Researcher: The target is a LytR/AlgR family response regulator transcription factor from Maribacter.

Target sequence: MKIDLVIVDDSTLWLSIAEKLAKAHPQVESVATFTDAMDAWIYLQVNSANVLMTDIEMPWMNGLSFLSMFGQKIHVISTSTKIGFKPLTAERGSIEFLSKPFSKVAFNQALEKVHKLIAHPQLT

Starting minibinder: STEAERKARQAKKVAQLLNMYKYKVRTVRARMKQVREEGNDDAEEQLKKLENMERQTRKKLKLNAKMVDPDLTDETIEKMLDEKLKQ

Computed backbone of the complex, before any changes:
Amino acid sequence: MKIDLVIVDDSTLWLSIAEKLAKAHPQVESVATFTDAMDAWIYLQVNSANVLMTDIEMPWMNGLSFLSMFGQKIHVISTSTKIGFKPLTAERGSIEFLSKPFSKVAFNQALEKVHKLIAHPQLT
Amino acid sequence: STEAERKARQAKKVAQLLNMYKYKVRTVRARMKQVREEGNDDAEEQLKKLENMERQTRKKLKLNAKMVDPDLTDETIEKMLDEKLKQ
Repeated sequence: MKIDLVIVDDSTLWLSIAEKLAKAHPQVESVATFTDAMDAWIYLQVNSANVLMTDIEMPWMNGLSFLSMFGQKIHVISTSTKIGFKPLTAERGSIEFLSKPFSKVAFNQALEKVHKLIAHPQLT
Repeated sequence: STEAERKARQAKKVAQLLNMYKYKVRTVRARMKQVREEGNDDAEEQLKKLENMERQTRKKLKLNAKMVDPDLTDETIEKMLDEKLKQ
């Protein structure tokens, strides 16, 4: 079972980098990117995706409130420049946290961790 | 019935969408208030950009809400947002 990934961040540069890394990952089937969290939310209502990677530090959208909108229906990787967000995102159901800036290795490890949960869904 | 269940799911999704857009509109309006209070030389230009941002935000809300519930009208969606902004 492969990853269908949605990535949300208001930085077009960061999205381009993350999209390239994600498309190169062997367990990723599809990638959709959004600079607007509300557009991403609408996409997720009508499309099948199993992983969300979202920035927490978004202007115009409270990133912690955004996480709370998904519950346990999708696996979430949170991203931020501030490590202090890690426990707050975990409280809201995020299963992984990537500190920005992150290496290709850290990015791939986050995706592999999530892929293991998709492959073993009884661990919920 | 199945029709009632479908309408209930649509209403819940529309309410979630309205809450996200309410947050953004309130944030834009708070920024407008700050710009007016500061009174910098470029205040008029900043206010025009923020007014356009709210206008585009409301346009996007109407498009997205109708994708969730096609029976909604622009007028109804605007009223729903304005009611939430009063809270």

Modeller: Every structure and binding effect discussed here is predicted by computation, not measured.

Researcher: The first candidate is T27F, in the binder's first helix, where the threonine rests against the target's W60. What happens?

Modeller: The predicted effect is negative, and the starting design remains the template, the best so far on which each candidate is built. No reliable bound arrangement emerges. Aromatic rings can pair well with tryptophan, but phenylalanine may be too large for the space threonine fills.

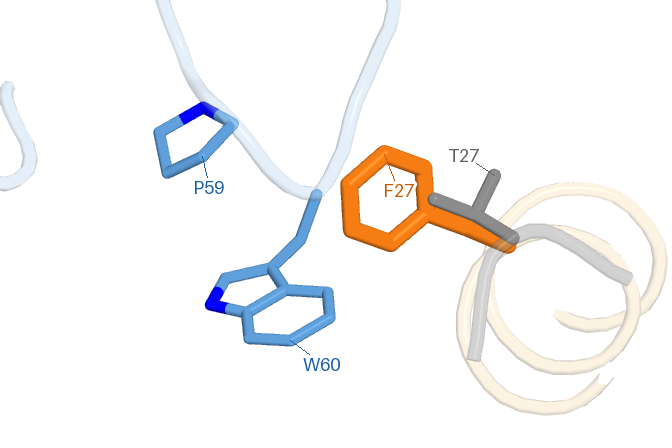
T27F beside target P59 and W60, with the old side chain gray, the new one orange and target residues blue. These views use one predicted model apiece and draw its polar contacts as dashes; the discussion ignores those that don't recur across predictions.

Researcher: What about K13M, K24V and N64K together? In the first helix, K13 touches target W41, and K24 touches target M38 and W60. In the second, N64 touches target I42.

Modeller: This candidate is expected to be a stronger binder and becomes the template. M13 keeps target W41 and adds Q45, while V24 keeps W60 but gives up M38. K64 forms salt bridges with target D36 and D39 and lies against M38, D39 and I42. Nearby, binder L17 shifts from target I42 to M38, binder M20 trades W41 for S65 and F66, and binder K60 loses its salt bridge to D39.

The likely logic is that nonpolar side chains now meet the tryptophans while a positive charge meets the aspartates, though no single edit can take the credit.

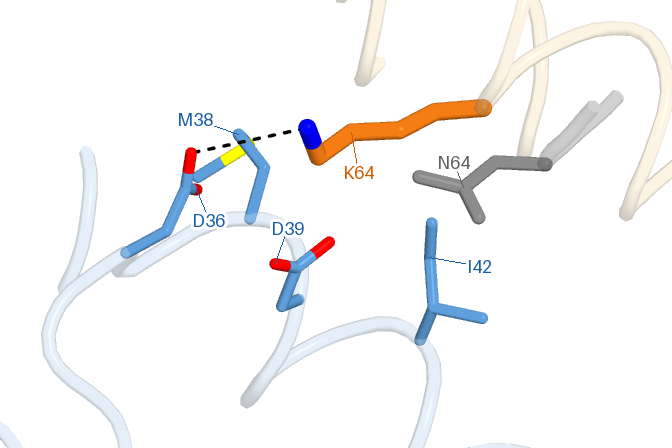
N64K with target D36, M38, D39 and I42.

Researcher: Next come R31H and K60R. Binder R31, in the first helix, lies against target W60, and binder K60, in the second, pairs with target D36.

Modeller: The candidate ranks lower, with no dependable model of the complex. Histidine is shorter than arginine and mostly uncharged, so it may cover the tryptophan less well. Arginine at 60 keeps the charge but changes its shape and reach. Either could be responsible.

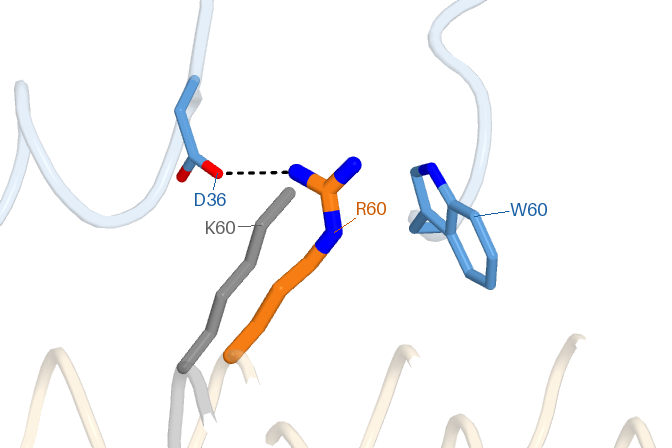
K60R with target D36 and W60.

Researcher: And M13F alone, where the binder's methionine touches target W41 and Q45?

Modeller: It is predicted to bind much more weakly, and its placement on the target becomes uncertain. Being nonpolar is apparently not enough here. A flexible chain can bend around the tryptophan in a way that a rigid ring probably cannot.

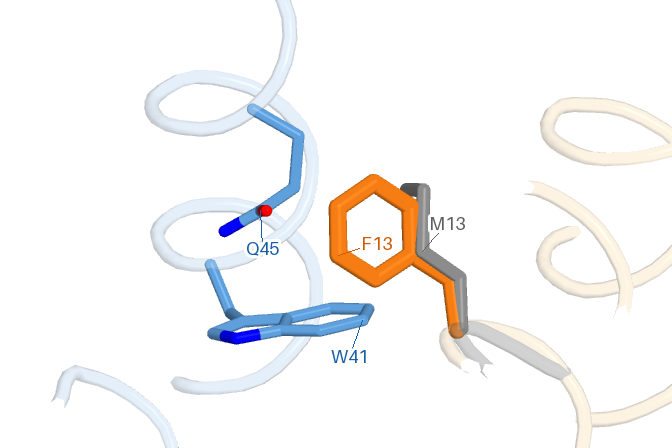
M13F overlaid on the template's pose, with target W41 and Q45.

Researcher: How do M53R and K64I fare in the second helix? M53 touches target W60, while K64 bridges target D36 and D39 and contacts M38 and I42.

Modeller: The pair is predicted to be very harmful, leaving no convincing complex. Isoleucine cannot make the salt bridges, and arginine brings a charge into the packing around the tryptophan. Both are plausible costs.

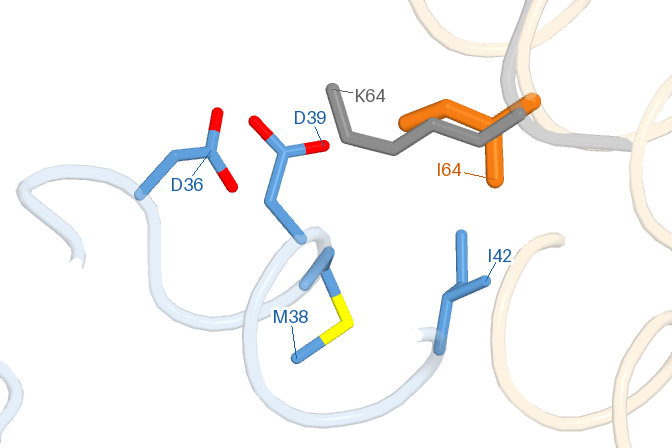
K64I overlaid on the template's pose, with target D36, M38, D39 and I42.

Researcher: Take Q16E, Y21M and Y23L, all in the first helix. Q16 touches target W41, Y21 touches target M38, and Y23 touches target N62.

Modeller: Their predicted effect is strongly negative, and the binder finds no trustworthy position. Glutamate adds negative charge near a surface that already carries aspartates, and methionine removes an aromatic ring from beside target M38. The share of each edit, Y23L included, is unknown.

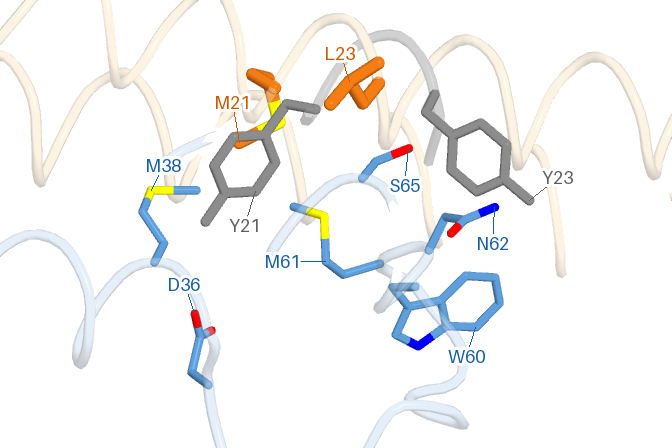
Y23L and Y21M with target D36, M38, W60, M61, N62 and S65.

Researcher: What does N40G do? That asparagine sits in a binder loop, with no lasting target contact.

Modeller: It is predicted to be harmless but no help, so the template stays. Glycine makes no steady contact either, and a loop away from the interface can probably accommodate its flexibility.

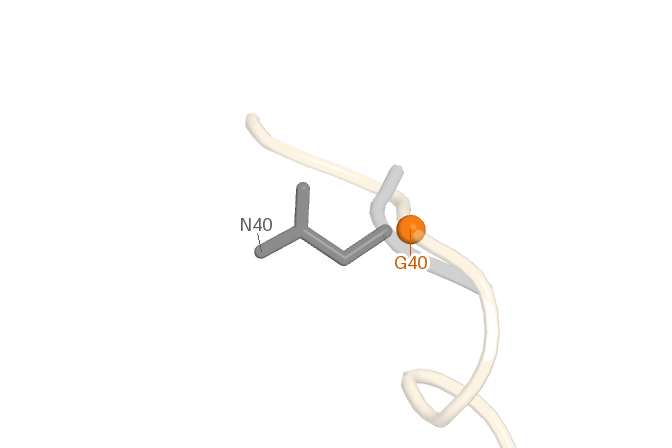
N40G, with the template overlaid on the candidate's pose and no target residue near enough to draw.

Researcher: Then Y21G with M53L? The binder's tyrosine meets target M38, and its methionine meets target W60.

Modeller: This is expected to be a far weaker binder, without a reliable docking position. Glycine removes the side chain facing M38 and tends to destabilize helices, which makes Y21G the likelier culprit. Leucine at 53 is a milder change, but it cannot be judged separately.

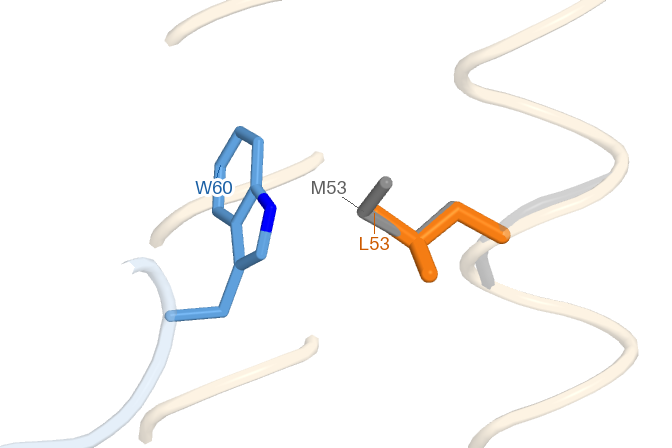
M53L overlaid on the template's pose, with target W60.

Researcher: Consider R9H and L50V. R9, in the first helix, has no regular target contact, and L50, in the second, touches target W60.

Modeller: The candidate ranks about level with the template and is not carried forward. Neither H9 nor the shorter V50 holds a contact, while binder L17 regains target I42. The contact from position 50 seems dispensable, perhaps because other binder residues still surround the tryptophan.

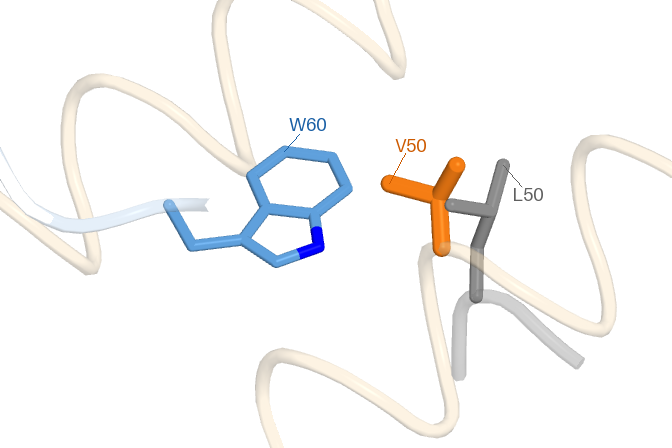
L50V with target W60.

Researcher: What about M13Q, T27V and K64T? M13 touches target W41 and Q45, T27 touches target W60, and K64 pairs with target D36 and D39 beside M38 and I42.

Modeller: The candidate ranks far lower, and its bound arrangement is unresolved. Threonine at 64 has neither lysine's charge nor its reach, and glutamine makes position 13 more polar than methionine does. Valine is close to threonine in size, so T27V may matter least, but that is an inference.

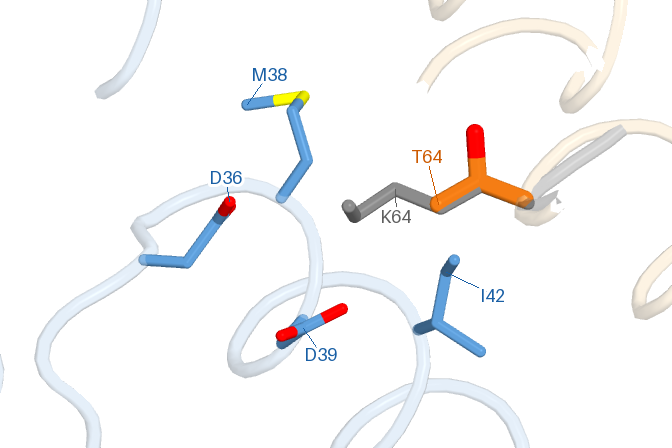
K64T overlaid on the template's pose, with target D36, M38, D39 and I42.

Researcher: Now M20L and V24A, in the first helix. M20 nestles among target M38, M61, S65, F66 and M69, and V24 touches target W60.

Modeller: Binding is predicted to be much weaker, with no credible complex. Branched leucine may not fit a hollow that suits slender methionine, and alanine offers the tryptophan little surface. Either edit could loosen the nonpolar center of the interface.

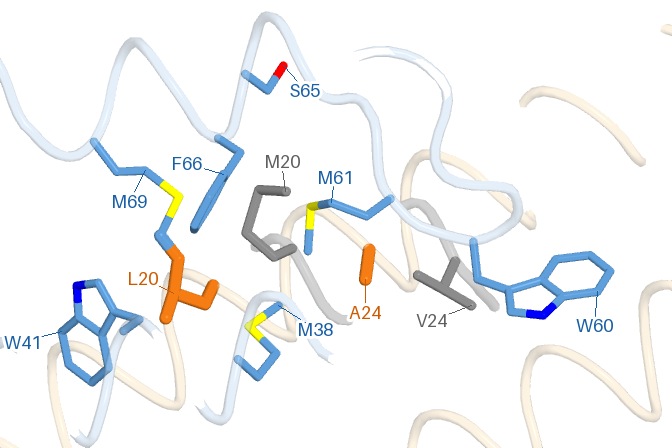
M20L and V24A with target M38, W41, W60, M61, S65, F66 and M69.

Researcher: How about M53V and V68L, in the second helix? M53 touches target W60, and V68 has no consistent contact.

Modeller: This candidate is predicted to bind much more tightly, and it becomes the template. V53 still meets target W60, and L68 now reaches target I42. Leucine's extra length probably extends the nonpolar contact, and it also favors a helix more than valine does. Compact V53 may fit the tryptophan well, although the two contributions cannot be separated.

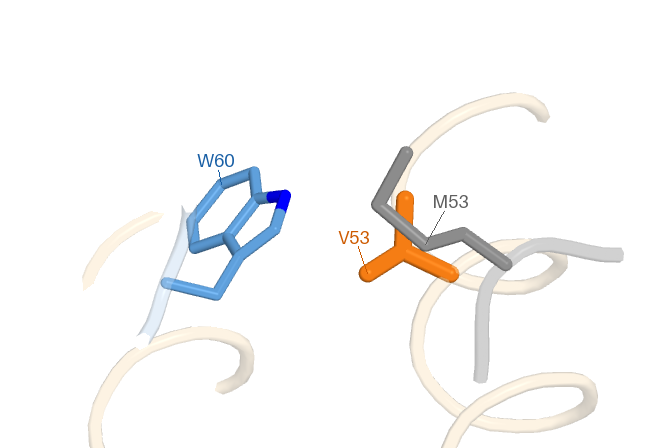
M53V with target W60.

Researcher: Next are V28P and K64L. Binder V28, in the first helix, touches target W60, and binder K64 bridges target D36 and D39 while contacting M38 and I42.

Modeller: The predicted effect is severely negative, and no pose can be trusted. Proline breaks a helix's backbone hydrogen bonding, here right beside the tryptophan. Leucine, like isoleucine and threonine before it, cannot pair with the aspartates. That pattern suggests the charge at 64 matters, though each replacement comes with other edits.

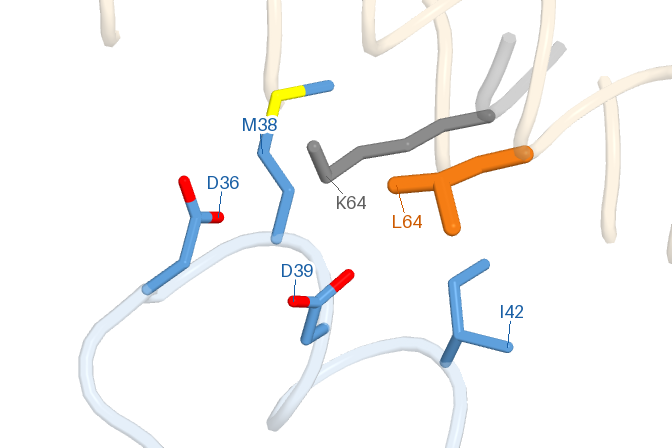
K64L with target D36, M38, D39 and I42.

Researcher: And V24L with K60Q? In this template, V24 touches target W60 and M61, and binder K60 pairs with target D36.

Modeller: The combination is predicted to be very harmful, with no well-defined complex. Leucine may crowd the spot that valine fills, and neutral glutamine gives up the salt bridge.

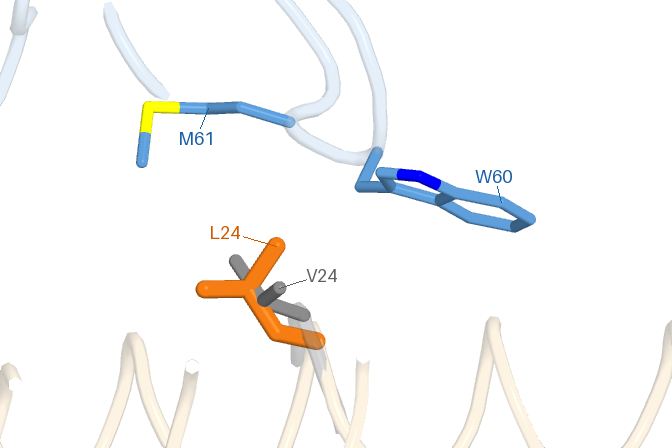
V24L overlaid on the template's pose, with target W60 and M61.

Researcher: Suppose those same binder residues, facing target W60, M61 and D36, take V24R and K60R.

Modeller: That candidate ranks much lower and also lacks a reliable pose. Arginine at 24 puts a bulky charged group against nonpolar residues. The starting lysine there does allow a modelled complex, so charge alone may not be the problem. K60R also appears in an earlier lower-ranking candidate, so it remains a suspect.

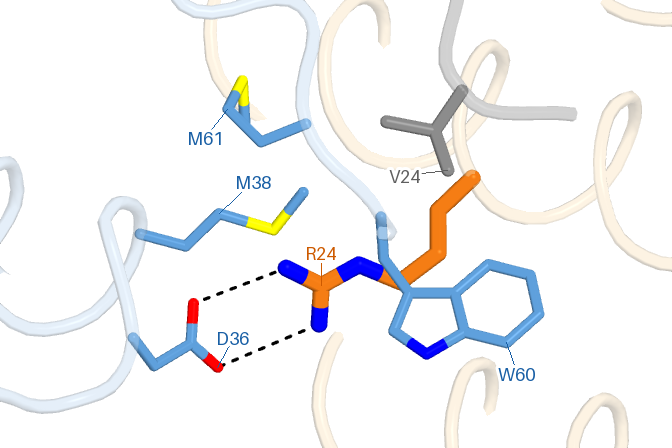
V24R with target D36, M38, W60 and M61.

Researcher: What does Y23D do? This first-helix tyrosine has no steady target contact in the current template.

Modeller: It is predicted to be helpful, and the candidate becomes the template. The aspartate makes no steady contact either, so the contacts do not explain the gain.

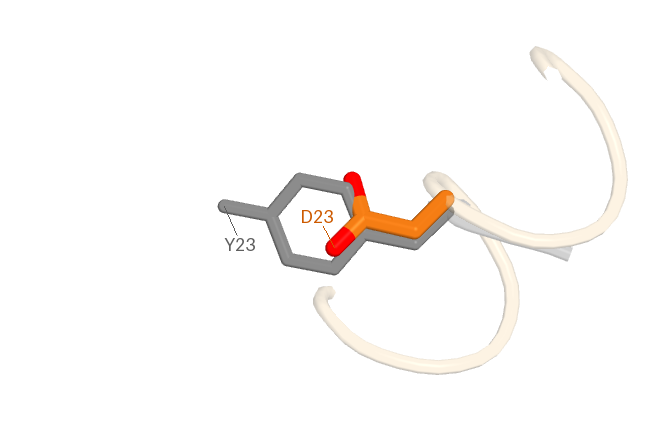
Y23D, with no target residue near enough to draw.

Researcher: Which design comes out best overall?

Modeller: The one carrying K13M, Y23D, K24V, M53V, N64K and V68L. It is expected to be a far stronger binder than the start, and its interface is modelled with confidence.

Final sequence: STEAERKARQAKMVAQLLNMYKDVVRTVRARMKQVREEGNDDAEEQLKKLENVERQTRKKLKLKAKMLDPDLTDETIEKMLDEKLKQ

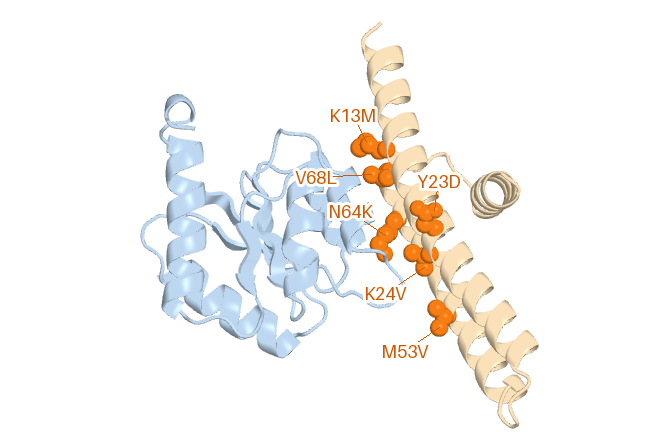
The final complex, with the target pale blue, the binder pale orange and side chains that differ from the start as orange spheres.

Researcher: So what does this target want from a binder?

Modeller: The predictions favor close-fitting nonpolar packing, with positive charge beside it. Target W60 is surrounded by binder V24, T27, V28, R31, L50 and V53, with compact side chains favored at 24, 27 and 53, and some latitude at 50. Binder M20 fills the hollow formed by target M38, M61, S65, F66 and M69, while binder L17 and Y21 also cover M38. Target W41 takes flexible M13, along with Q16 and L68, and that leucine also reaches target I42. Lysines at binder 60 and 64 complement target D36, with K64 also pairing with D39. Away from steady contact, aspartate is favored over tyrosine at binder 23.

The predictions argue most directly against phenylalanine at binder 13 or 27. Less certainly, because those edits come in groups, they disfavor replacing either lysine or M20, changing the size of V24, and putting glycine or proline into the contacting helix.